# Tuning a minibinder against a bacterial addiction module protein

The target, an addiction module protein from a Holophagales bacterium: MNEAIPAATWVAAALKLPAETWELLFELLLQDLPAENDPEIEAAWLVEVERRMRETDPSRLIPADDVFARVRAILRRPPPPQPPVEVDGLVLPVRDVIDACQALPADERLRLAGSYLRRERASGTSQHPKVWLEDSARWLAAARAARRAGV

The starting minibinder, 92 residues long: MISPEEFFREFRKIRRVLRENFHFPILYPFVDSVRRAIKLGRKGGLSKEEIADAVLDFLMDYVKSRGGGLLTPEDERVLERAIRVVEYELSR

Backbone model:
Amino acid sequence: MNEAIPAATWVAAALKLPAETWELLFELLLQDLPAENDPEIEAAWLVEVERRMRETDPSRLIPADDVFARVRAILRRPPPPQPPVEVDGLVLPVRDVIDACQALPADERLRLAGSYLRRERASGTSQHPKVWLEDSARWLAAARAARRAGV
Amino acid sequence: MISPEEFFREFRKIRRVLRENFHFPILYPFVDSVRRAIKLGRKGGLSKEEIADAVLDFLMDYVKSRGGGLLTPEDERVLERAIRVVEYELSR
């Protein structure tokens, strides 16, 4: 019966997903787009990485071993189940929503990601870190540019 | 079906490409490389844990080679997102 559910319903369900889930969904929506070999984009990201390291208070730096221990623990413990999304009387499991949106054509995936970012950047109450919103906007713009170039 | 030795040999080639193209945020080329590593590992009969450990070992090596073993909080968030992608792709 999932094949009978229209794409617009999956999109509406996706827009109801919580911020934590959207950080995963956003990355998946941009998958299968051309690899990024643009030297200007690469140089811009290297400048940003160096800026973040320079501007970070040394007391905020974290030993990599500690971070990777936490990340490895995430892999061994699945996240808690998320409640399903309700749209138009349908009860849609989160994994089904993600998978259906991931299966959308590239133009529709980019449109969905753009709609979400536009909402979150306008809201003033977004639960995403500001740096995530900025980075995501950069990646979306790069993905759109790569698609226009026919790659 | 490829052997574990063949999987790790091909994964090392992918690691070299990632090392040459690693950027912050890294997820575009990282996700594609992770998907290829997962596909190869499944053909070779590797467990989810073996594949995940190979990916994490690459990320650790890369971080230590670039930053002396220290990360910013932003780097931590990127790594957490990357591993959620790995977990999701392994569950498919």
């Amino acid at each position: 019966m999932n094949e009978a559910i229209p794409a617009a319903t999956w999109v509406a369900a996706a827009l109801k997903l919580p911020a934590e889930t959207w950080e995963l969904l956003f990355e998946l929506l941009l998958q299968d787009l051309p690899a990024e070999n643009d030297p200007e984009i690469e140089a811009a990201w290297l400048v940003e990485v160096e800026r973040r390291m320079r501007e970070t208070d040394p007391s905020r730096l974290i030993p990599a071993d500690d971070v990777f221990a936490r990340v490895r623990a995430i892999l061994r413990r699945p996240p808690p189940p998320q409640p399903p999304v309700e749209v138009d009387g349908l009860v849609l499991p989160v994994r089904d929503v993600i998978d259906a949106c991931q299966a959308l054509p590239a133009d529709e995936r980019l449109r969905l990601a753009g709609s979400y970012l536009r909402r979150e950047r306008a809201s003033g109450t977004s639960q995403h870190p500001k740096v995530w919103l900025e980075d995501s906007a950069r990646w979306l713009a790069a993905a759109r540019a790569a698609r226009r170039a026919g790659v | 079906m490829i052997s574990p030795e063949e999987f790790f040999r091909e994964f090392r080639k992918i690691r070299r490409v990632l090392r040459e193209n690693f950027h912050f945020p890294i997820l575009y080329p990282f996700v594609d490389s992770v998907r290829r590593a997962i596909k190869l590992g499944r053909k070779g009969g590797l467990s989810k844990e073996e594949i995940a450990d190979a990916v994490l070992d690459f990320l650790m090596d890369y971080v230590k080679s670039r930053g002396g073993g220290l990360l910013t909080p932003e780097d931590e968030r990127v790594l957490e997102r990357a591993i959620r992608v790995v977990e999701y792709e392994l569950s498919r």

The site includes a hydrophobic strip of target V67, F68, V71 and L75, covered by the binder's third and fourth helices and flanked by charged residues. The loop between those helices pairs with the backbone of target I62 and A64, while binder Y88 rests against target L24, L28 and I98.

All structures and binding effects here are computed, not measured. Each variant mutates the template, meaning the best binder so far.

## 1. L70F and L79N

Problem: Do L to F at position 70 and L to N at position 79 weaken or strengthen the predicted grip?

Solution: They weaken it. The new loop phenylalanine keeps target L61 and adds P63, but asparagine at 79 hardly reaches target F68, where leucine packed. Losing that hydrophobic contact is the likely cost.

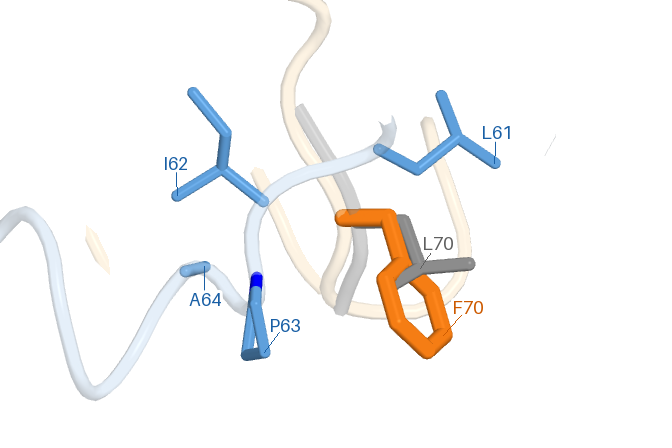
L70F near target L61 and P63, with the old side chain gray, the new one orange and target residues blue. Dashes in these pictures mark polar contacts in a single prediction; only those that persist from model to model count as bonds in the text.

## 2. V63L and L79K

Problem: Quick check on V to L at position 63 and L to K at position 79: gain, loss, or wash?

Solution: A large predicted loss. Binder L63 keeps target F68 and adds A64, but binder K79 finds no stable partner. A charge probably fits poorly where leucine met the aromatic ring.

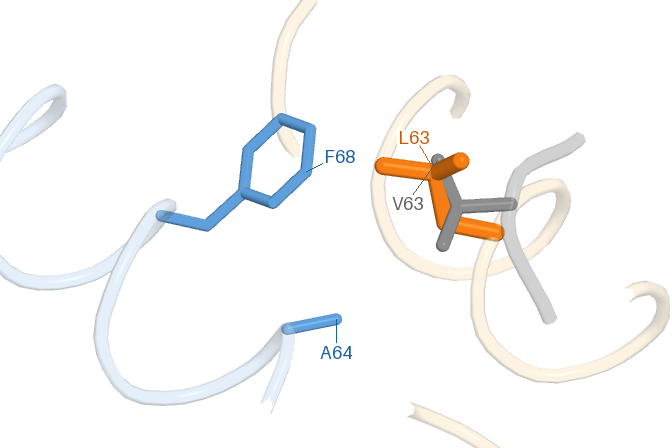
V63L beside target A64 and F68.

## 3. R35W and E74L

Problem: Is R to W at position 35, with E to L at position 74, an upgrade?

Solution: No, a predicted downgrade. In the second helix, tryptophan replaces a hydrogen bond to target Q31 and a salt bridge to D32 with simple packing. In the fourth, position 74 lets go of target V131. Either mutation could be responsible.

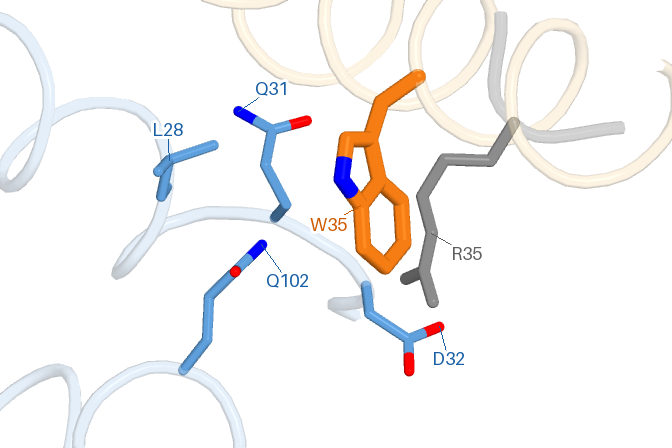
R35W beside target Q31 and D32.

## 4. V63A and R84L

Problem: What do V to A at position 63 and R to L at position 84 do to the grip?

Solution: The modelled grip is essentially unchanged, and the template stays. Alanine still reaches target F68, suggesting that a small side chain suffices. Leucine settles against target E20, which arginine only grazed.

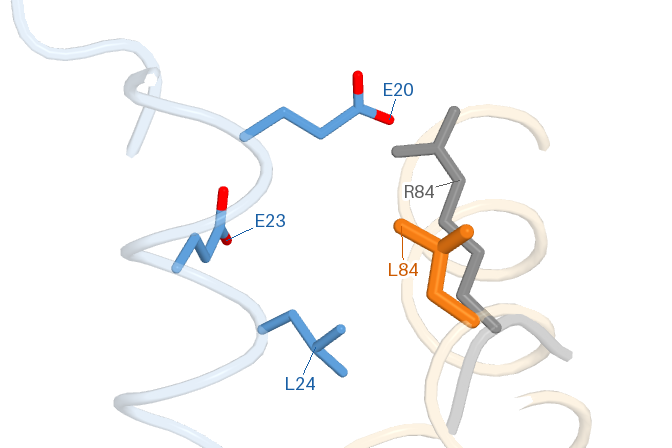
R84L near target E20, E23 and L24.

## 5. H23N and R35D

Problem: H to N at position 23 and R to D at position 35: gain, loss, or wash?

Solution: A predicted wash, so neither is kept. The loop asparagine only brushes target E42, where histidine packed, and aspartate gives up arginine's bonds to target Q31 and D32. These contacts appear dispensable.

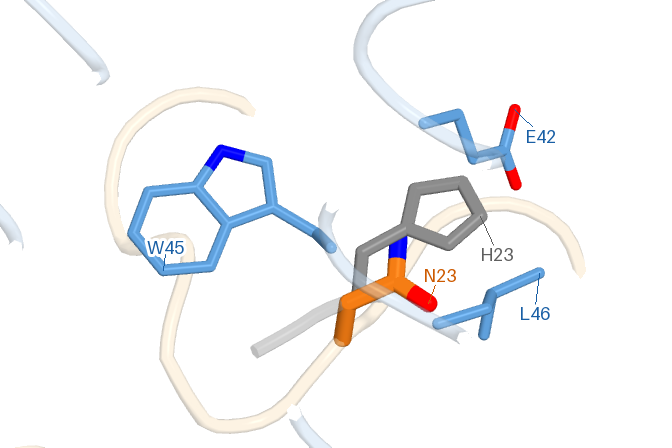
H23N near target E42, W45 and L46.

## 6. M60E and L71V

Problem: Is M to E at position 60, with L to V at position 71, an upgrade?

Solution: Yes, a predicted upgrade, and both enter the template. On the third helix, glutamate retains methionine's packing against target F68 and forms a salt bridge to target R72, which binder D53 relinquishes. Valine preserves the loop's backbone bond to target I62 and its contacts with A64 and V67. The new bridge is a plausible cause, though neither mutation is tested alone.

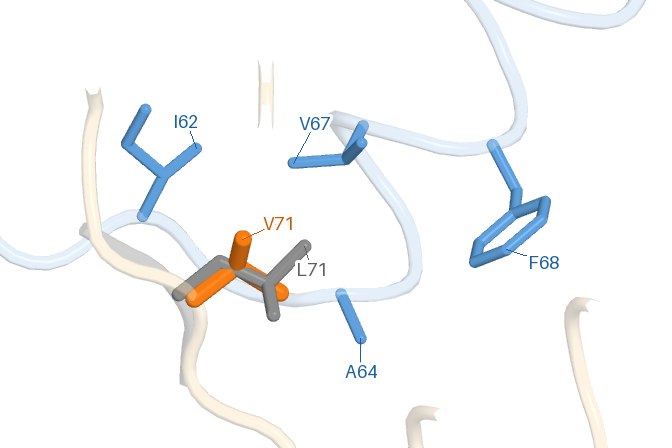
L71V among target I62, A64 and V67.

## 7. L79N and Y88K

Problem: Do L to N at position 79 and Y to K at position 88 loosen or tighten the predicted grip?

Solution: They loosen it greatly. Asparagine again pulls back from target F68. Lysine forms a salt bridge with target D99, but sheds tyrosine's packing on L24 and I98 and sits near the target's positive R95. Two hydrophobic patches seem to suffer at once.

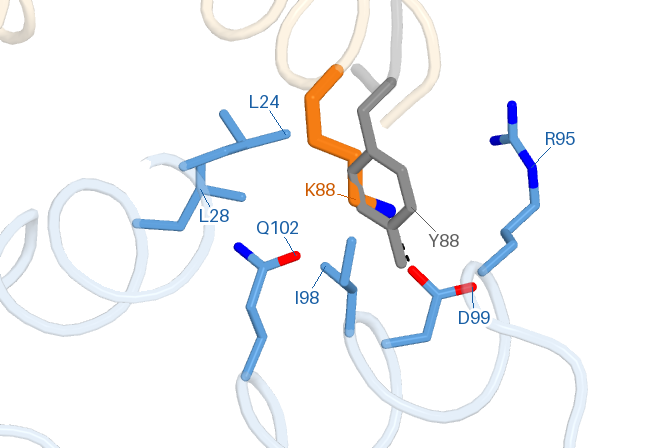
Y88K among target L24, L28, R95, I98 and D99.

## 8. L59R and E60R

Problem: L to R at position 59 and E to R at position 60: gain, loss, or wash?

Solution: A predicted loss. Both arginines still touch target F68, but the binder shifts, and position 60 now faces target R72 with a like charge. Repulsion, and extra charge on the hydrophobic strip, may both contribute.

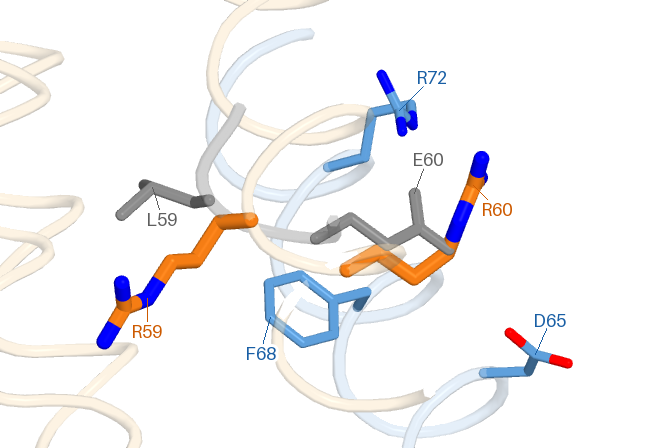
L59R and E60R near target D65, F68 and R72.

## 9. P25G and E87R

Problem: Is P to G at position 25, with E to R at position 87, an upgrade?

Solution: Yes, a computed upgrade, and this becomes the template. Glutamate at 87 rested on target L75. Arginine also reaches target I74 and P79 and hydrogen bonds to the backbone of I74 and R77, despite the latter's positive charge. Loop position 25 skims the target before and after, so the contacts point to arginine without proving it responsible.

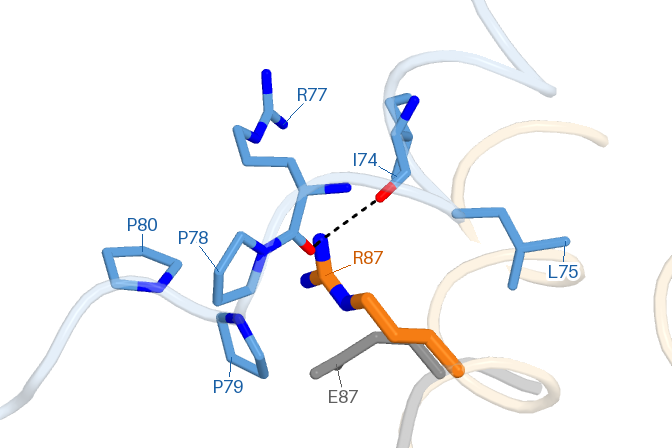
E87R beside target I74, L75, R77 and P79.

## 10. R35A and G69A

Problem: Do R to A at position 35 and G to A at position 69 weaken or strengthen the grip?

Solution: Neither, by prediction, so the template stands. Position 35 loses its hydrogen bond to target Q31. Position 69 keeps its bond to target A64, which uses backbone atoms that alanine also supplies.

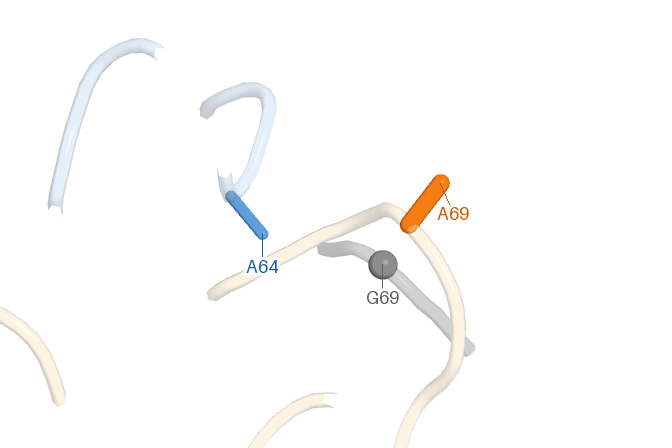
G69A beside target A64.

## 11. L79M and R92A

Problem: Quick check on L to M at position 79 and R to A at position 92: gain, loss, or wash?

Solution: A predicted loss. Methionine maintains contact with target F68, while alanine at the binder's tip forfeits a salt bridge to target D99 and a hydrogen bond to Q102. Those missing bonds may explain it, though methionine could also fit less well.

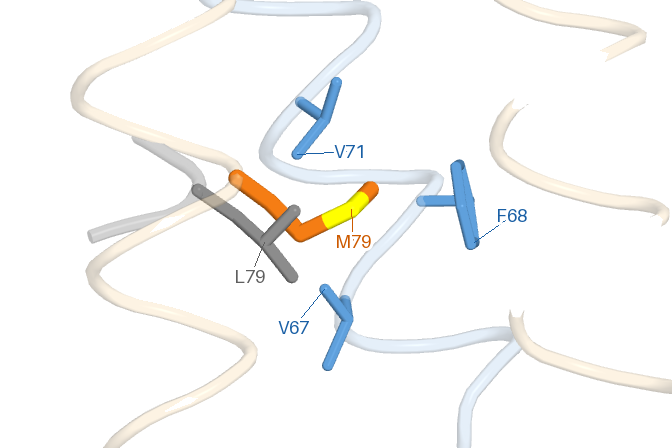
L79M against target V67, F68 and V71.

## 12. L56A and L90D

Problem: Is L to A at position 56, with L to D at position 90, an upgrade?

Solution: No, a steep predicted downgrade. Alanine keeps target R72 but falls short of L75. Position 90 has no lasting target contact either way, so any harm from aspartate would be indirect, perhaps through unsettling the fourth helix.

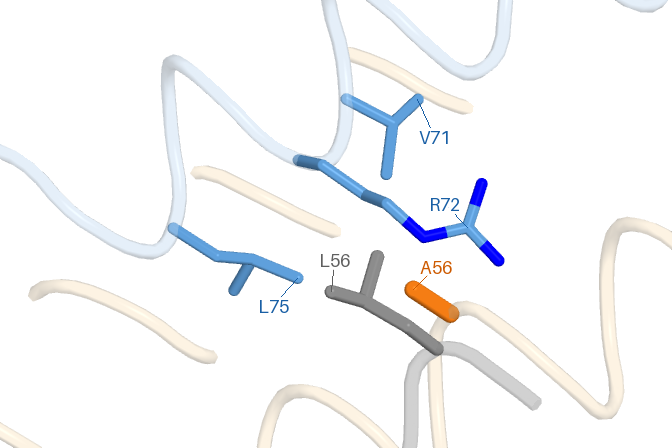
L56A near target V71, R72 and L75.

## 13. L56F and L59F

Problem: How does L to F at both positions 56 and 59 affect the predicted grip?

Solution: It weakens it. Binder F56 trades target R72 and L75 for V71, while binder F59 stays on target F68. Both remain hydrophobic, so shape is probably the issue.

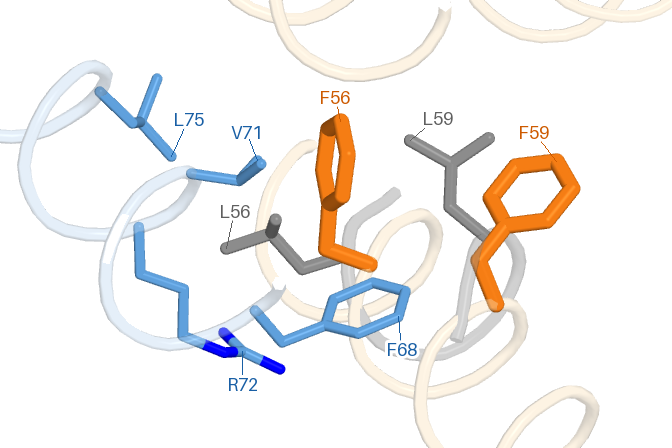
L56F and L59F along target F68, V71, R72 and L75.

## 14. E60Q and R84F

Problem: E to Q at position 60 and R to F at position 84: gain, loss, or wash?

Solution: A computed loss. Glutamine hydrogen bonds to target D65 and R72 but, being neutral, cannot keep the salt bridge. Phenylalanine hardly meets target I74, which binder R84 leans on in this template. Either change could matter.

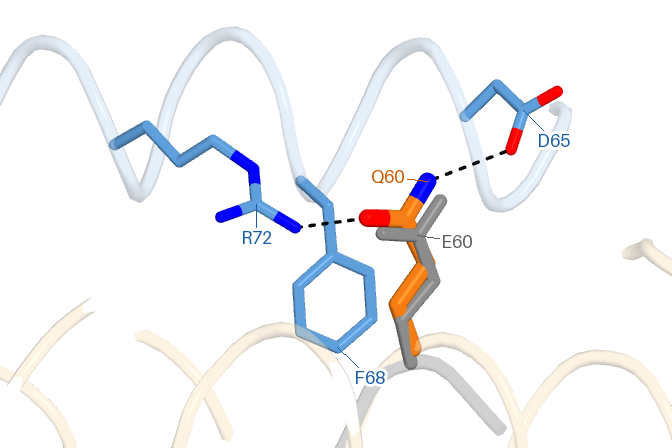
E60Q beside target D65, F68 and R72.

## 15. L59R and R84V

Problem: Is L to R at position 59, with R to V at position 84, an upgrade?

Solution: No, a predicted downgrade. Arginine keeps leucine's contact with target F68 but brings charge to a greasy surface, and the short valine largely loses target I74. Both are plausible costs.

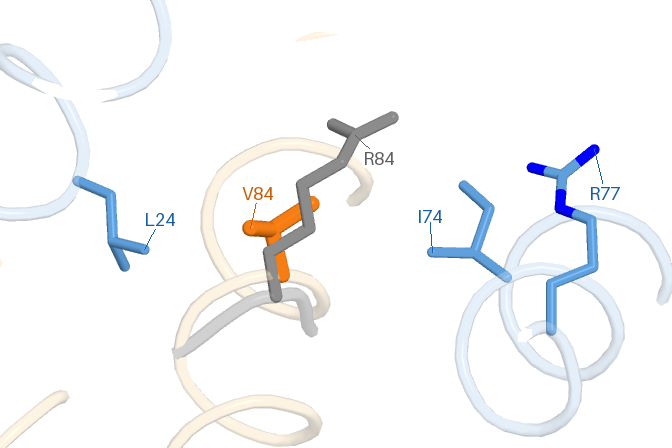
R84V near target L24, I74 and R77.

## 16. F24S and E89L

Problem: Do F to S at position 24 and E to L at position 89 loosen or tighten the grip?

Solution: The predicted grip is about the same, and neither is kept. Loop position 24 and helix position 89 make at most glancing target contacts before and after, which may explain their tolerance.

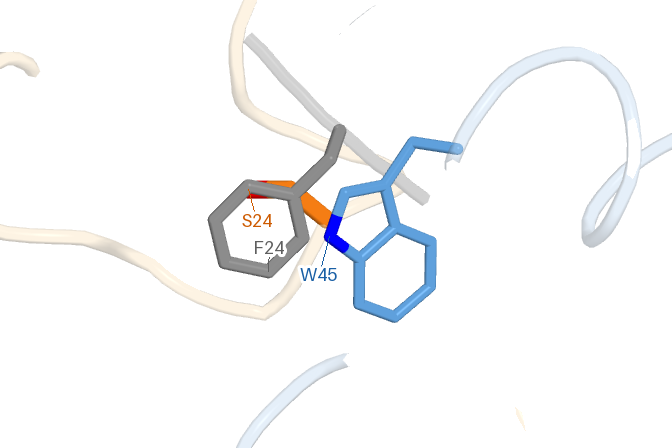
F24S near target W45, with the old binder laid onto the new pose.

## 17. L79F and R81K

Problem: L to F at position 79 and R to K at position 81: gain, loss, or wash?

Solution: A predicted loss. Despite its size, phenylalanine loses leucine's packing on target F68. Lysine keeps the positive charge but drops arginine's salt bridge to target E27 and its contact with W132. Similar chemistry apparently does not guarantee a similar fit.

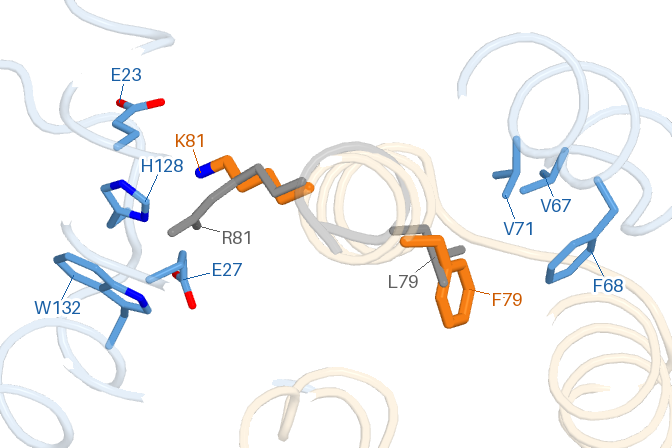
L79F and R81K with target E27, V67, F68, V71 and W132.

## What this target wants

The best design comes from variant 9. It carries P25G, M60E, L71V and E87R, has a confidently modelled interface, and is predicted to bind better than the start.

Its sequence: MISPEEFFREFRKIRRVLRENFHFGILYPFVDSVRRAIKLGRKGGLSKEEIADAVLDFLEDYVKSRGGGLVTPEDERVLERAIRVVRYELSR

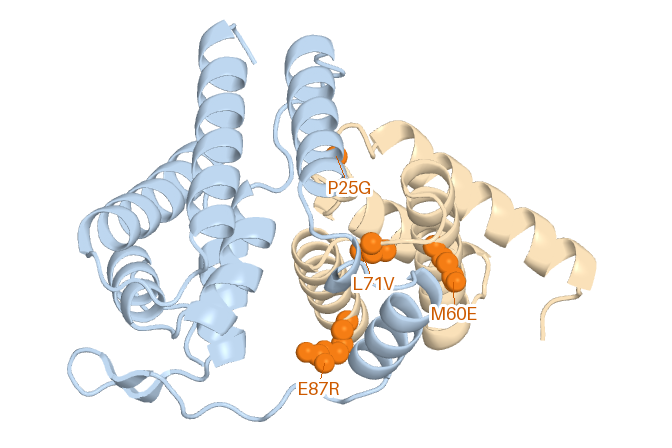
The final complex, with the target pale blue, the binder pale orange and side chains that differ from the start as orange spheres.

The predictions favor leucines at binder positions 56, 59 and 79, covering the target's strip from F68 to L75. Every variant replacing one fares worse, though always alongside a second mutation. The binder loop keeps its backbone pairing through positions 69 and 71.

Around that core, they favor glutamate at binder position 60 facing target R72, and long arginines at 84 and 87 reaching target I74. Binder R81, Y88 and R92 also look worth keeping, for their bonds to target E27 and D99 and for tyrosine's broad packing. Binder positions 23, 24, 35, 63, 69 and 89 each tolerate at least one substitution.

The predictions argue against charged, polar or aromatic replacements for the core leucines, a positive charge opposite target R72, and trimming binder L56 while putting an acid at position 90.